Biochemist: How does an antibody grip a site that mixes greasy helical side chains with loops offering charges and bare backbone? The target is the expansin-like EG45 domain of Arabidopsis thaliana Expansin-A21.

Target: EGACGYGDLNKHGYGLATAALSTALFNSGASCGACYEIMCSPNPQGCLSGSIKITATDLCPPGSAWCYLPNKHFDLSLPMFIKIAQVKAKMVPVRYRRVPCAKTGG

Starting Fv: VH: QVQLVQSGAEVKKPGASVKVSCKASGYTFTDHAINWVRQATGQGLEWMGWIVPQNDEIGYAQKFQGRVTMTRNTSISTAYMELSSLRSEDTAVYYCARGGGRASSYEFEYWGQGTTVTVSS VL: QSVLTQPPSVSAAPGQKVTISCSGSSSNIGRSDVSWYQQLPGTAPKLLIYDNNRRASGIPDRFSGSKSGTSATLGITGLQTGDEADYYCGTYDYSTDTPGVFGGGTKLTVL

Predicted structure:
Amino acid sequence: EGACGYGDLNKHGYGLATAALSTALFNSGASCGACYEIMCSPNPQGCLSGSIKITATDLCPPGSAWCYLPNKHFDLSLPMFIKIAQVKAKMVPVRYRRVPCAKTGG
Amino acid sequence: QVQLVQSGAEVKKPGASVKVSCKASGYTFTDHAINWVRQATGQGLEWMGWIVPQNDEIGYAQKFQGRVTMTRNTSISTAYMELSSLRSEDTAVYYCARGGGRASSYEFEYWGQGTTVTVSS
Amino acid sequence: QSVLTQPPSVSAAPGQKVTISCSGSSSNIGRSDVSWYQQLPGTAPKLLIYDNNRRASGIPDRFSGSKSGTSATLGITGLQTGDEADYYCGTYDYSTDTPGVFGGGTKLTVL
């Protein structure tokens, strides 16, 4: 039951490398299934080094705390967030780009 | 299916400590935070703290700072909450609860059955 | 003292509709998503609603949630005697960095 039609699989953590996108990034569903590379913009406030690759699987609607317009926000699965930031940071600034999705079998 | 199974009821004297366990099954233990919430008889819910099993990050409610320790053993998918310097007002049912799968999720999706801790003099 | 305020009790007849309010502040409901829990007598709480208005898995559509400003509402239609329970709202509170700020609970009686 996500805005991309992937159902309850997203709620239960299917595909750990997933994110819900704010309206500004969601592009009316056109971003569904797109892959992004994301890294925390380094600073002393809870960033870790490195980057993650995620698949966009849901909308984070504008009524949600982090996802109101005009914010460009990736609402990451817990396992993906902790690869680039401490959980106590709650939200970190990121850089991102579209990338090819990872090959199957990897 | 997701289950959280807690250790059995405890009776303690004031000044003692209690350690409650919460064994998870039916999902990948390291994918979700574990929260601890207590409820005194006839009272509401009181959040105590959380642990992220994958990286051992914790956060405690200020009321319990200095008295609570939350730990886990990922090899047996078990979280623990230890409360020290017990007093009669710590008499309550203690619950573990699994958080949602997103970093921003603060809902408590699945709950253990509860562990009754009675502190009596 | 609960940071989130709920009425202590509500009641309605079988088949009717009831709403349960949850009032907070700009540091919690005004900035964070709300969840709702049902606690049947002698049992652990059960998630009903998350992200303000999304039903948890297995929850019938006669349960609904909404949020406006610093207040949230749980709605229950088609009341059944099995709905008698305590209901709690919960959210994150930015002023205390508390992920589990709960309301004081509302006892629903179905008469």
């Amino acid at each position: 039951e996500g805005a991309c039609g992937y159902g309850d699989l997203n709620k239960h953590g299917y595909g750990l490398a997933t994110a819900a996108l704010s309206t500004a990034l969601f592009n009316s569903g056109a971003s569904c299934g797109a892959c992004y590379e994301i890294m925390c913009s380094p600073n002393p406030q809870g960033c870790l080094s490195g980057s993650i690759k995620i698949t966009a699987t849901d909308l984070c609607p504008p009524g949600s705390a982090w996802c109101y317009l005009p914010n460009k926000h990736f609402d990451l699965s817990l396992p993906m967030f902790i690869k680039i930031a401490q959980v106590k940071a709650k939200m970190v600034p990121v850089r991102y780009r579209r990338v090819p999705c990872a090959k199957t079998g990897g | 299916q997701v289950q959280l199974v807690q250790s059995g009821a405890e009776v303690k004297k004031p000044g003692a400590s209690v350690k409650v366990s919460c064994k998870a099954s039916g999902y990948t233990f390291t994918d979700h935070a574990i929260n601890w919430v207590r409820q005194a008889t006839g009272q509401g819910l009181e959040w105590m703290g959380w642990i992220v099993p994958q990286n051992d990050e914790i956060g405690y409610a200020q009321k319990f700072q200095g008295r609570v320790t939350m730990t886990r053993n990922t090899s047996i998918s078990t979280a623990y909450m230890e409360l020290s310097s017990l007093r009669s007002e710590d008499t309550a049912v203690y619950y573990c609860a699994r958080g949602g799968g997103r970093a921003s999720s603060y809902e408590f999706e699945y709950w253990g059955q509860g562990t009754t801790v009675t502190v009596s003099s | 003292q609960s940071v989130l305020t709920q009425p202590p009790s509500v009641s309605a007849a079988p088949g009717q509709k009831v709403t349960i309010s949850c009032s907070g502040s700009s540091s919690n409901i005004g900035r964070s998503d709300v969840s709702w829990y049902q606690q049947l007598p002698g049992t652990a709480p059960k998630l009903l609603i998350y992200d303000n208005n999304r039903r948890a898995s297995g929850i019938p559509d006669r349960f609904s949630g909404s949020k406006s400003g610093t207040s949230a509402t749980l709605g229950i239609t088609g009341l059944q005697t099995g709905d008698e329970a305590d209901y709690y709202c919960g959210t994150y509170d930015y002023s205390t960095d508390t992920p589990g700020v709960f309301g004081g609970g509302t006892k629903l009686t179905v008469l």

Structural biologist: All structures and binding effects here are computed, not measured, and may be mistaken. Numbering is sequential along each chain. Antibody residues carry VH or VL; the rest are the target's.

Biochemist: Does VH G101I + VH A103F make the binder stickier? VH Gly101 and VH Ala103 hydrogen-bond backbone to backbone with Leu78 and Leu76, respectively, and the alanine nestles against Leu78 and Phe81.

Structural biologist: No, predicted less sticky. No reliable pose emerges. Bulk may crowd this close backbone pairing, though the edits aren't separated.

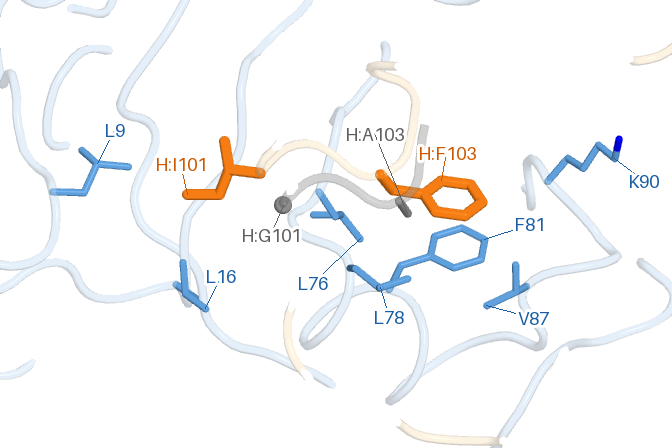
VH G101I + VH A103F near Leu76, Leu78 and Phe81, with old side chains gray, new ones orange and target residues blue. In every panel, a dashed line is a polar contact in that particular model; the text counts only contacts that most of the models share.

Biochemist: Up, down or flat for VH N55Q + VL Y92W? The asparagine touches Ile82; the tyrosine lies against Lys90 and hydrogen-bonds to it.

Structural biologist: Predicted binding goes down, and the placement is uncertain. Losing the tyrosine hydroxyl could matter, as could either larger side chain.

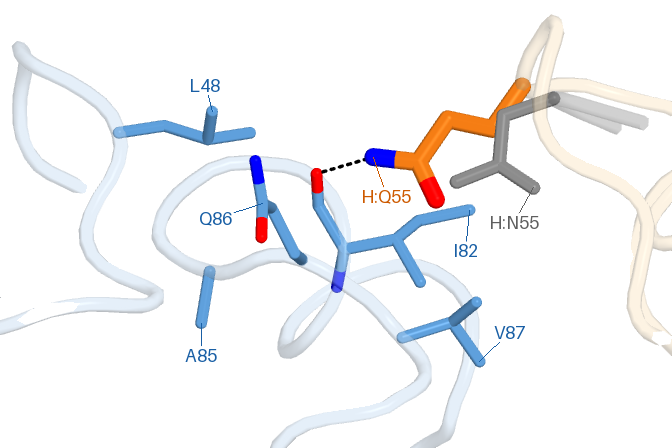
VH N55Q near Ile82 and Val87.

Biochemist: Is VH N55I + VH R102Y the better binder? It replaces that same asparagine and an arginine salt-bridged to Asp75.

Structural biologist: No, predicted far worse, with no dependable geometry. Tyrosine cannot supply the positive charge, a plausible cost, but the isoleucine may contribute.

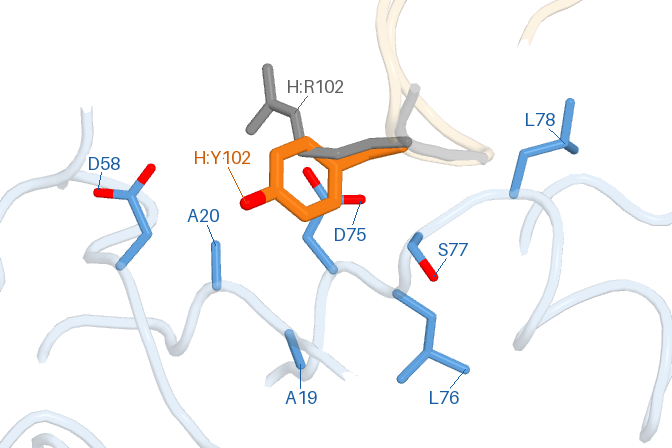
VH R102Y near Asp58 and Asp75.

Biochemist: Is VH E57D + VL Y94F stickier? The glutamate lies along Gln86, Val87 and Lys88, hydrogen-bonding to the backbone of the latter two. The tyrosine rests on Trp66.

Structural biologist: No, predicted less sticky. The new contacts are unresolved. Aspartate may fall short of that backbone, or the tyrosine hydroxyl may be missed.

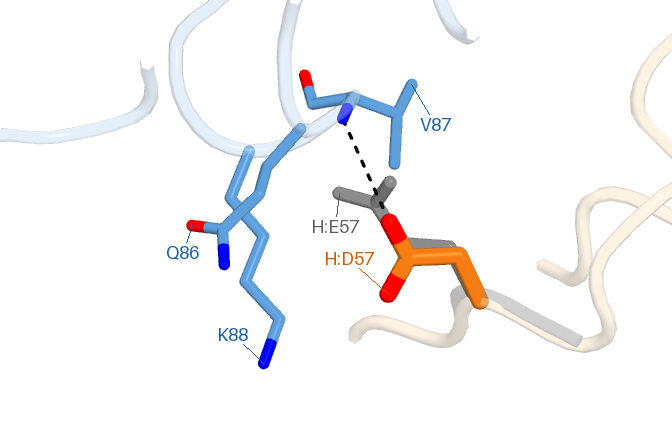
VH E57D beside Gln86, Val87 and Lys88.

Biochemist: Up, down or flat for VH Q54D + VL D33N? The glutamine touches Ile82; the aspartate touches Ser64 and hydrogen-bonds to the Ala65 backbone.

Structural biologist: Flat, by prediction. Both replacements keep those contacts, suggesting that neither depends on a particular charge.

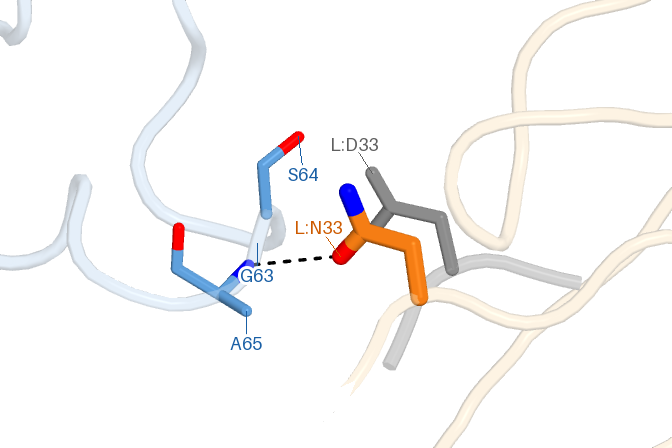
VL D33N beside Ser64 and Ala65.

Biochemist: Does VH A103Y bind better? It changes only the alanine against Leu78 and Phe81.

Structural biologist: No, predicted far worse. The antibody cannot be placed with confidence. A ring probably doesn't fit where the methyl sat.

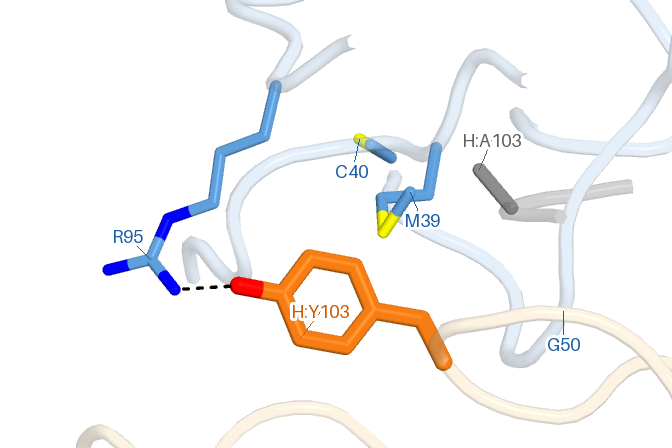
VH A103Y, with the old binder laid onto the new pose, near Met39, Cys40 and Arg95.

Biochemist: Does VH E109Y + VL R54Y add stickiness? Neither original residue, in CDR-H3 and CDR-L2 respectively, steadily touches the target.

Structural biologist: No, predicted much less sticky, without a trustworthy pose. Direct contacts don't explain the loss.

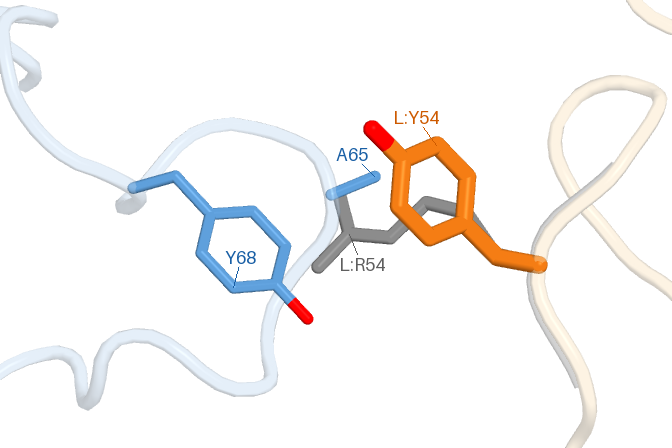
VL R54Y, with the old binder laid onto the new pose, near Ala65 and Tyr68.

Biochemist: Up, down or flat for VH H32Y + VL D33N? The histidine grazes Leu78, and the aspartate meets Ser64 and Ala65.

Structural biologist: Predicted flat. The tyrosine brushes Leu16 and Leu78, while the asparagine adds a hydrogen bond to Ser64. Elsewhere, the VH Ile58 backbone bonds to Lys88 and VL Arg54 to the Leu59 backbone, but VH Glu57 leaves Gln86. Extra hydrogen bonds need not bring a net gain.

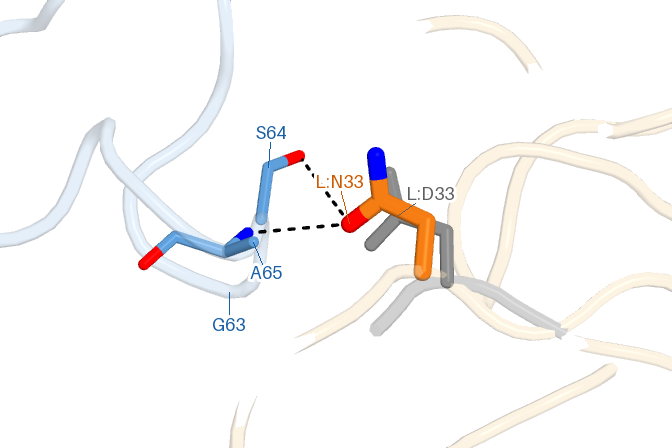
VL D33N with Gly63, Ser64 and Ala65.

Biochemist: Is VH A103F alone the better binder? Again, that alanine pairs with the Leu76 backbone and touches Leu78 and Phe81.

Structural biologist: No, predicted far worse, with no convincing pose. Both aromatic replacements do badly, implicating size rather than tyrosine's hydroxyl.

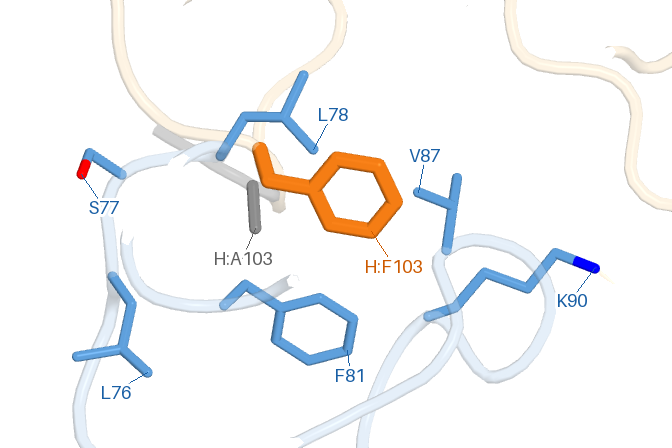
VH A103F among Leu76, Leu78 and Phe81.

Biochemist: Is VH A33I stickier than the incumbent, still our starting design? This CDR-H1 alanine only just reaches Leu78.

Structural biologist: Yes, predicted stickier, and it becomes the incumbent. Isoleucine settles against Leu78 and Val87, probably filling hydrophobic space that alanine leaves empty.

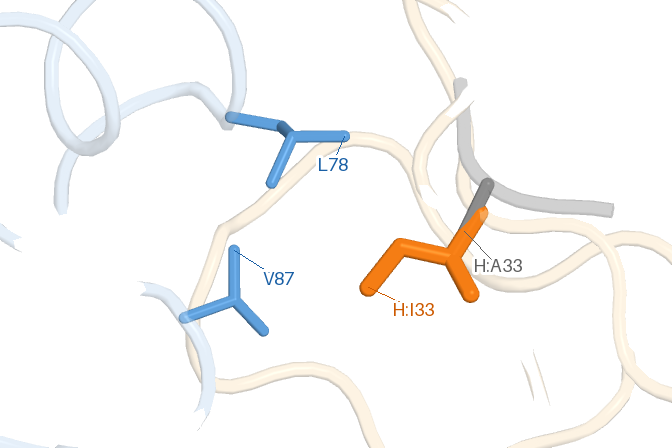
VH A33I beside Leu78 and Val87.

Biochemist: Up, down or flat for VH H32Y + VH Y106H? In the incumbent, the histidine skims Leu78 and the tyrosine leans on Lys90.

Structural biologist: Predicted flat, so neither is kept. VH Tyr32 still only skims Leu78, and VH His106 has no lasting contact. That Lys90 packing may be dispensable, unless the edits offset each other.

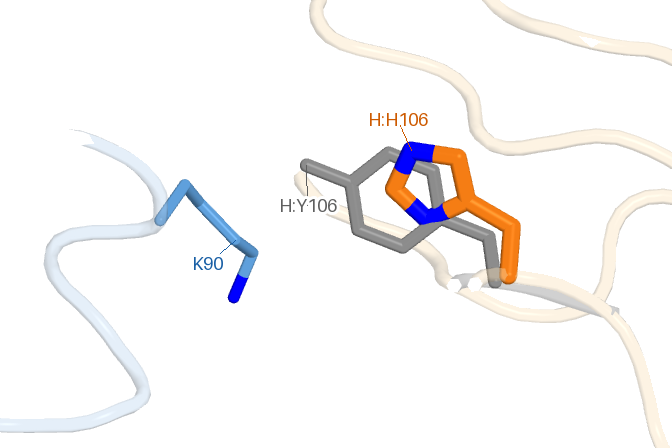
VH Y106H near Lys90.

Biochemist: Is VH I58T + VL P99D the better binder? Neither the CDR-H2 isoleucine nor the CDR-L3 proline holds a steady contact.

Structural biologist: Yes, predicted better, and both join the incumbent. VL Asp99 forms a salt bridge with Lys90, while VH Thr58 makes no persistent contact. Charge pairing is the likely reason, but the threonine's share is unknown.

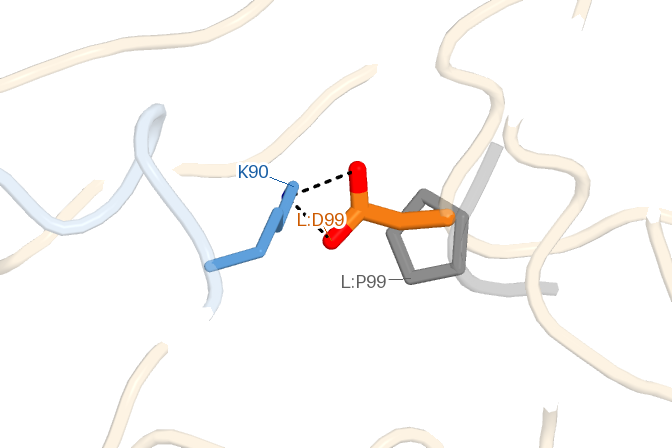
VL P99D near Lys90.

Biochemist: Does VH Q54E + VL D33N make it stickier? The glutamine touches Ile82; the aspartate now rests against Ser64 and Ala65, retaining its hydrogen bond.

Structural biologist: No, predicted about equally sticky, so the incumbent stays. Glutamate keeps Ile82, and asparagine keeps Ser64 and the backbone bond but loses the Ala65 packing. VH Asp31 gains contact with Leu16 and VH Arg102 a salt bridge to Asp58, without evident benefit.

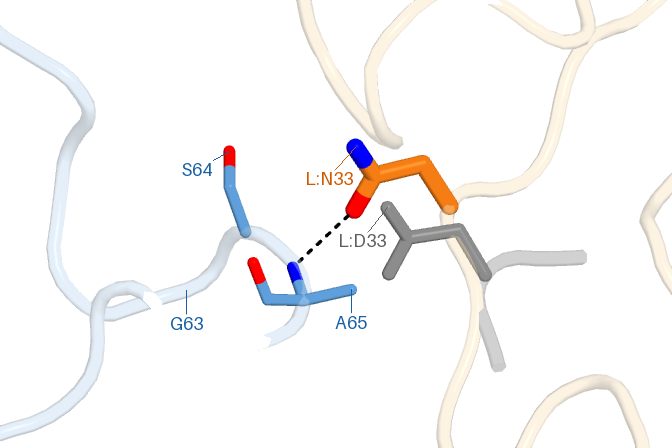
VL D33N alongside Gly63, Ser64 and Ala65.

Biochemist: Up, down or flat for VH G99N + VL D33N? The CDR-H3 glycine has no regular target partner, and the aspartate still meets Ser64 and Ala65.

Structural biologist: Predicted slightly up, and both are kept. VL Asn33 hydrogen-bonds to Ser64 and the Ala65 backbone, packing against both residues and Trp66. VH Asn99 has no steady contact. Since the other variants containing VL D33N are flat, VH Asn99 might help indirectly, but neither edit is isolated.

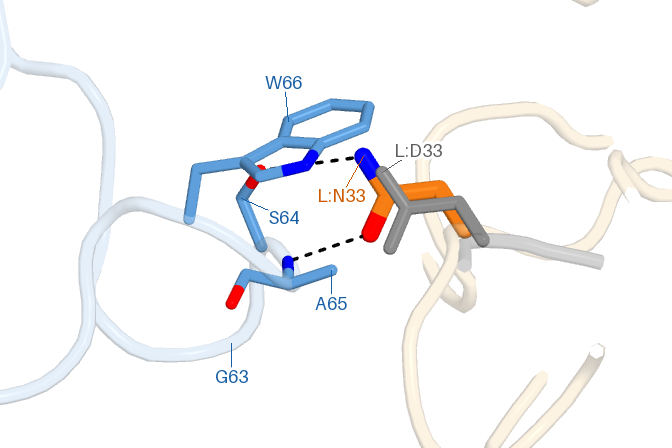
VL D33N with Ser64, Ala65 and Trp66.

Biochemist: Which design comes out best overall?

Structural biologist: The one carrying VH A33I + VH I58T + VH G99N + VL D33N + VL P99D. It is predicted to bind far better than the start, with moderate confidence in its interface.

Its sequence: VH: QVQLVQSGAEVKKPGASVKVSCKASGYTFTDHIINWVRQATGQGLEWMGWIVPQNDETGYAQKFQGRVTMTRNTSISTAYMELSSLRSEDTAVYYCARNGGRASSYEFEYWGQGTTVTVSS VL: QSVLTQPPSVSAAPGQKVTISCSGSSSNIGRSNVSWYQQLPGTAPKLLIYDNNRRASGIPDRFSGSKSGTSATLGITGLQTGDEADYYCGTYDYSTDTDGVFGGGTKLTVL

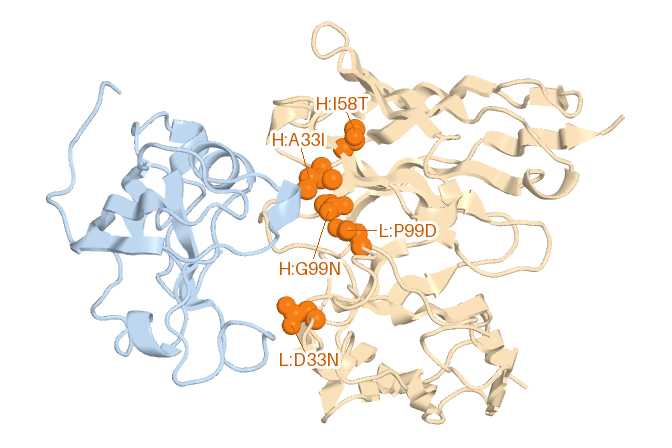
The final complex, with the target pale blue, the binder pale orange and changed side chains as orange spheres.

Biochemist: What does this target want from a binder?

Structural biologist: The predictions favor hydrophobic cover for Leu78 and Val87, supplied by VH Ile33, VH Trp50 and VH Val52, alongside small VH Gly101 and VH Ala103 for backbone pairing. Around that core, they favor VH Arg102 and VH Ser104 near Asp75, the reach of VH Glu57 toward the Val87 and Lys88 backbone, and VL Tyr92 with acidic VL Asp99 at Lys90. VL Tyr94 meets Trp66, and a short polar residue at VL 33 suits Ser64 and Ala65. Most of these preferences rest on paired edits or modelled contacts alone.

The predictions argue against aromatic rings at VH 103 and, more tentatively, against removing the VH Arg102 charge, shortening VH Glu57 or assuming that residues without target contacts are free to change.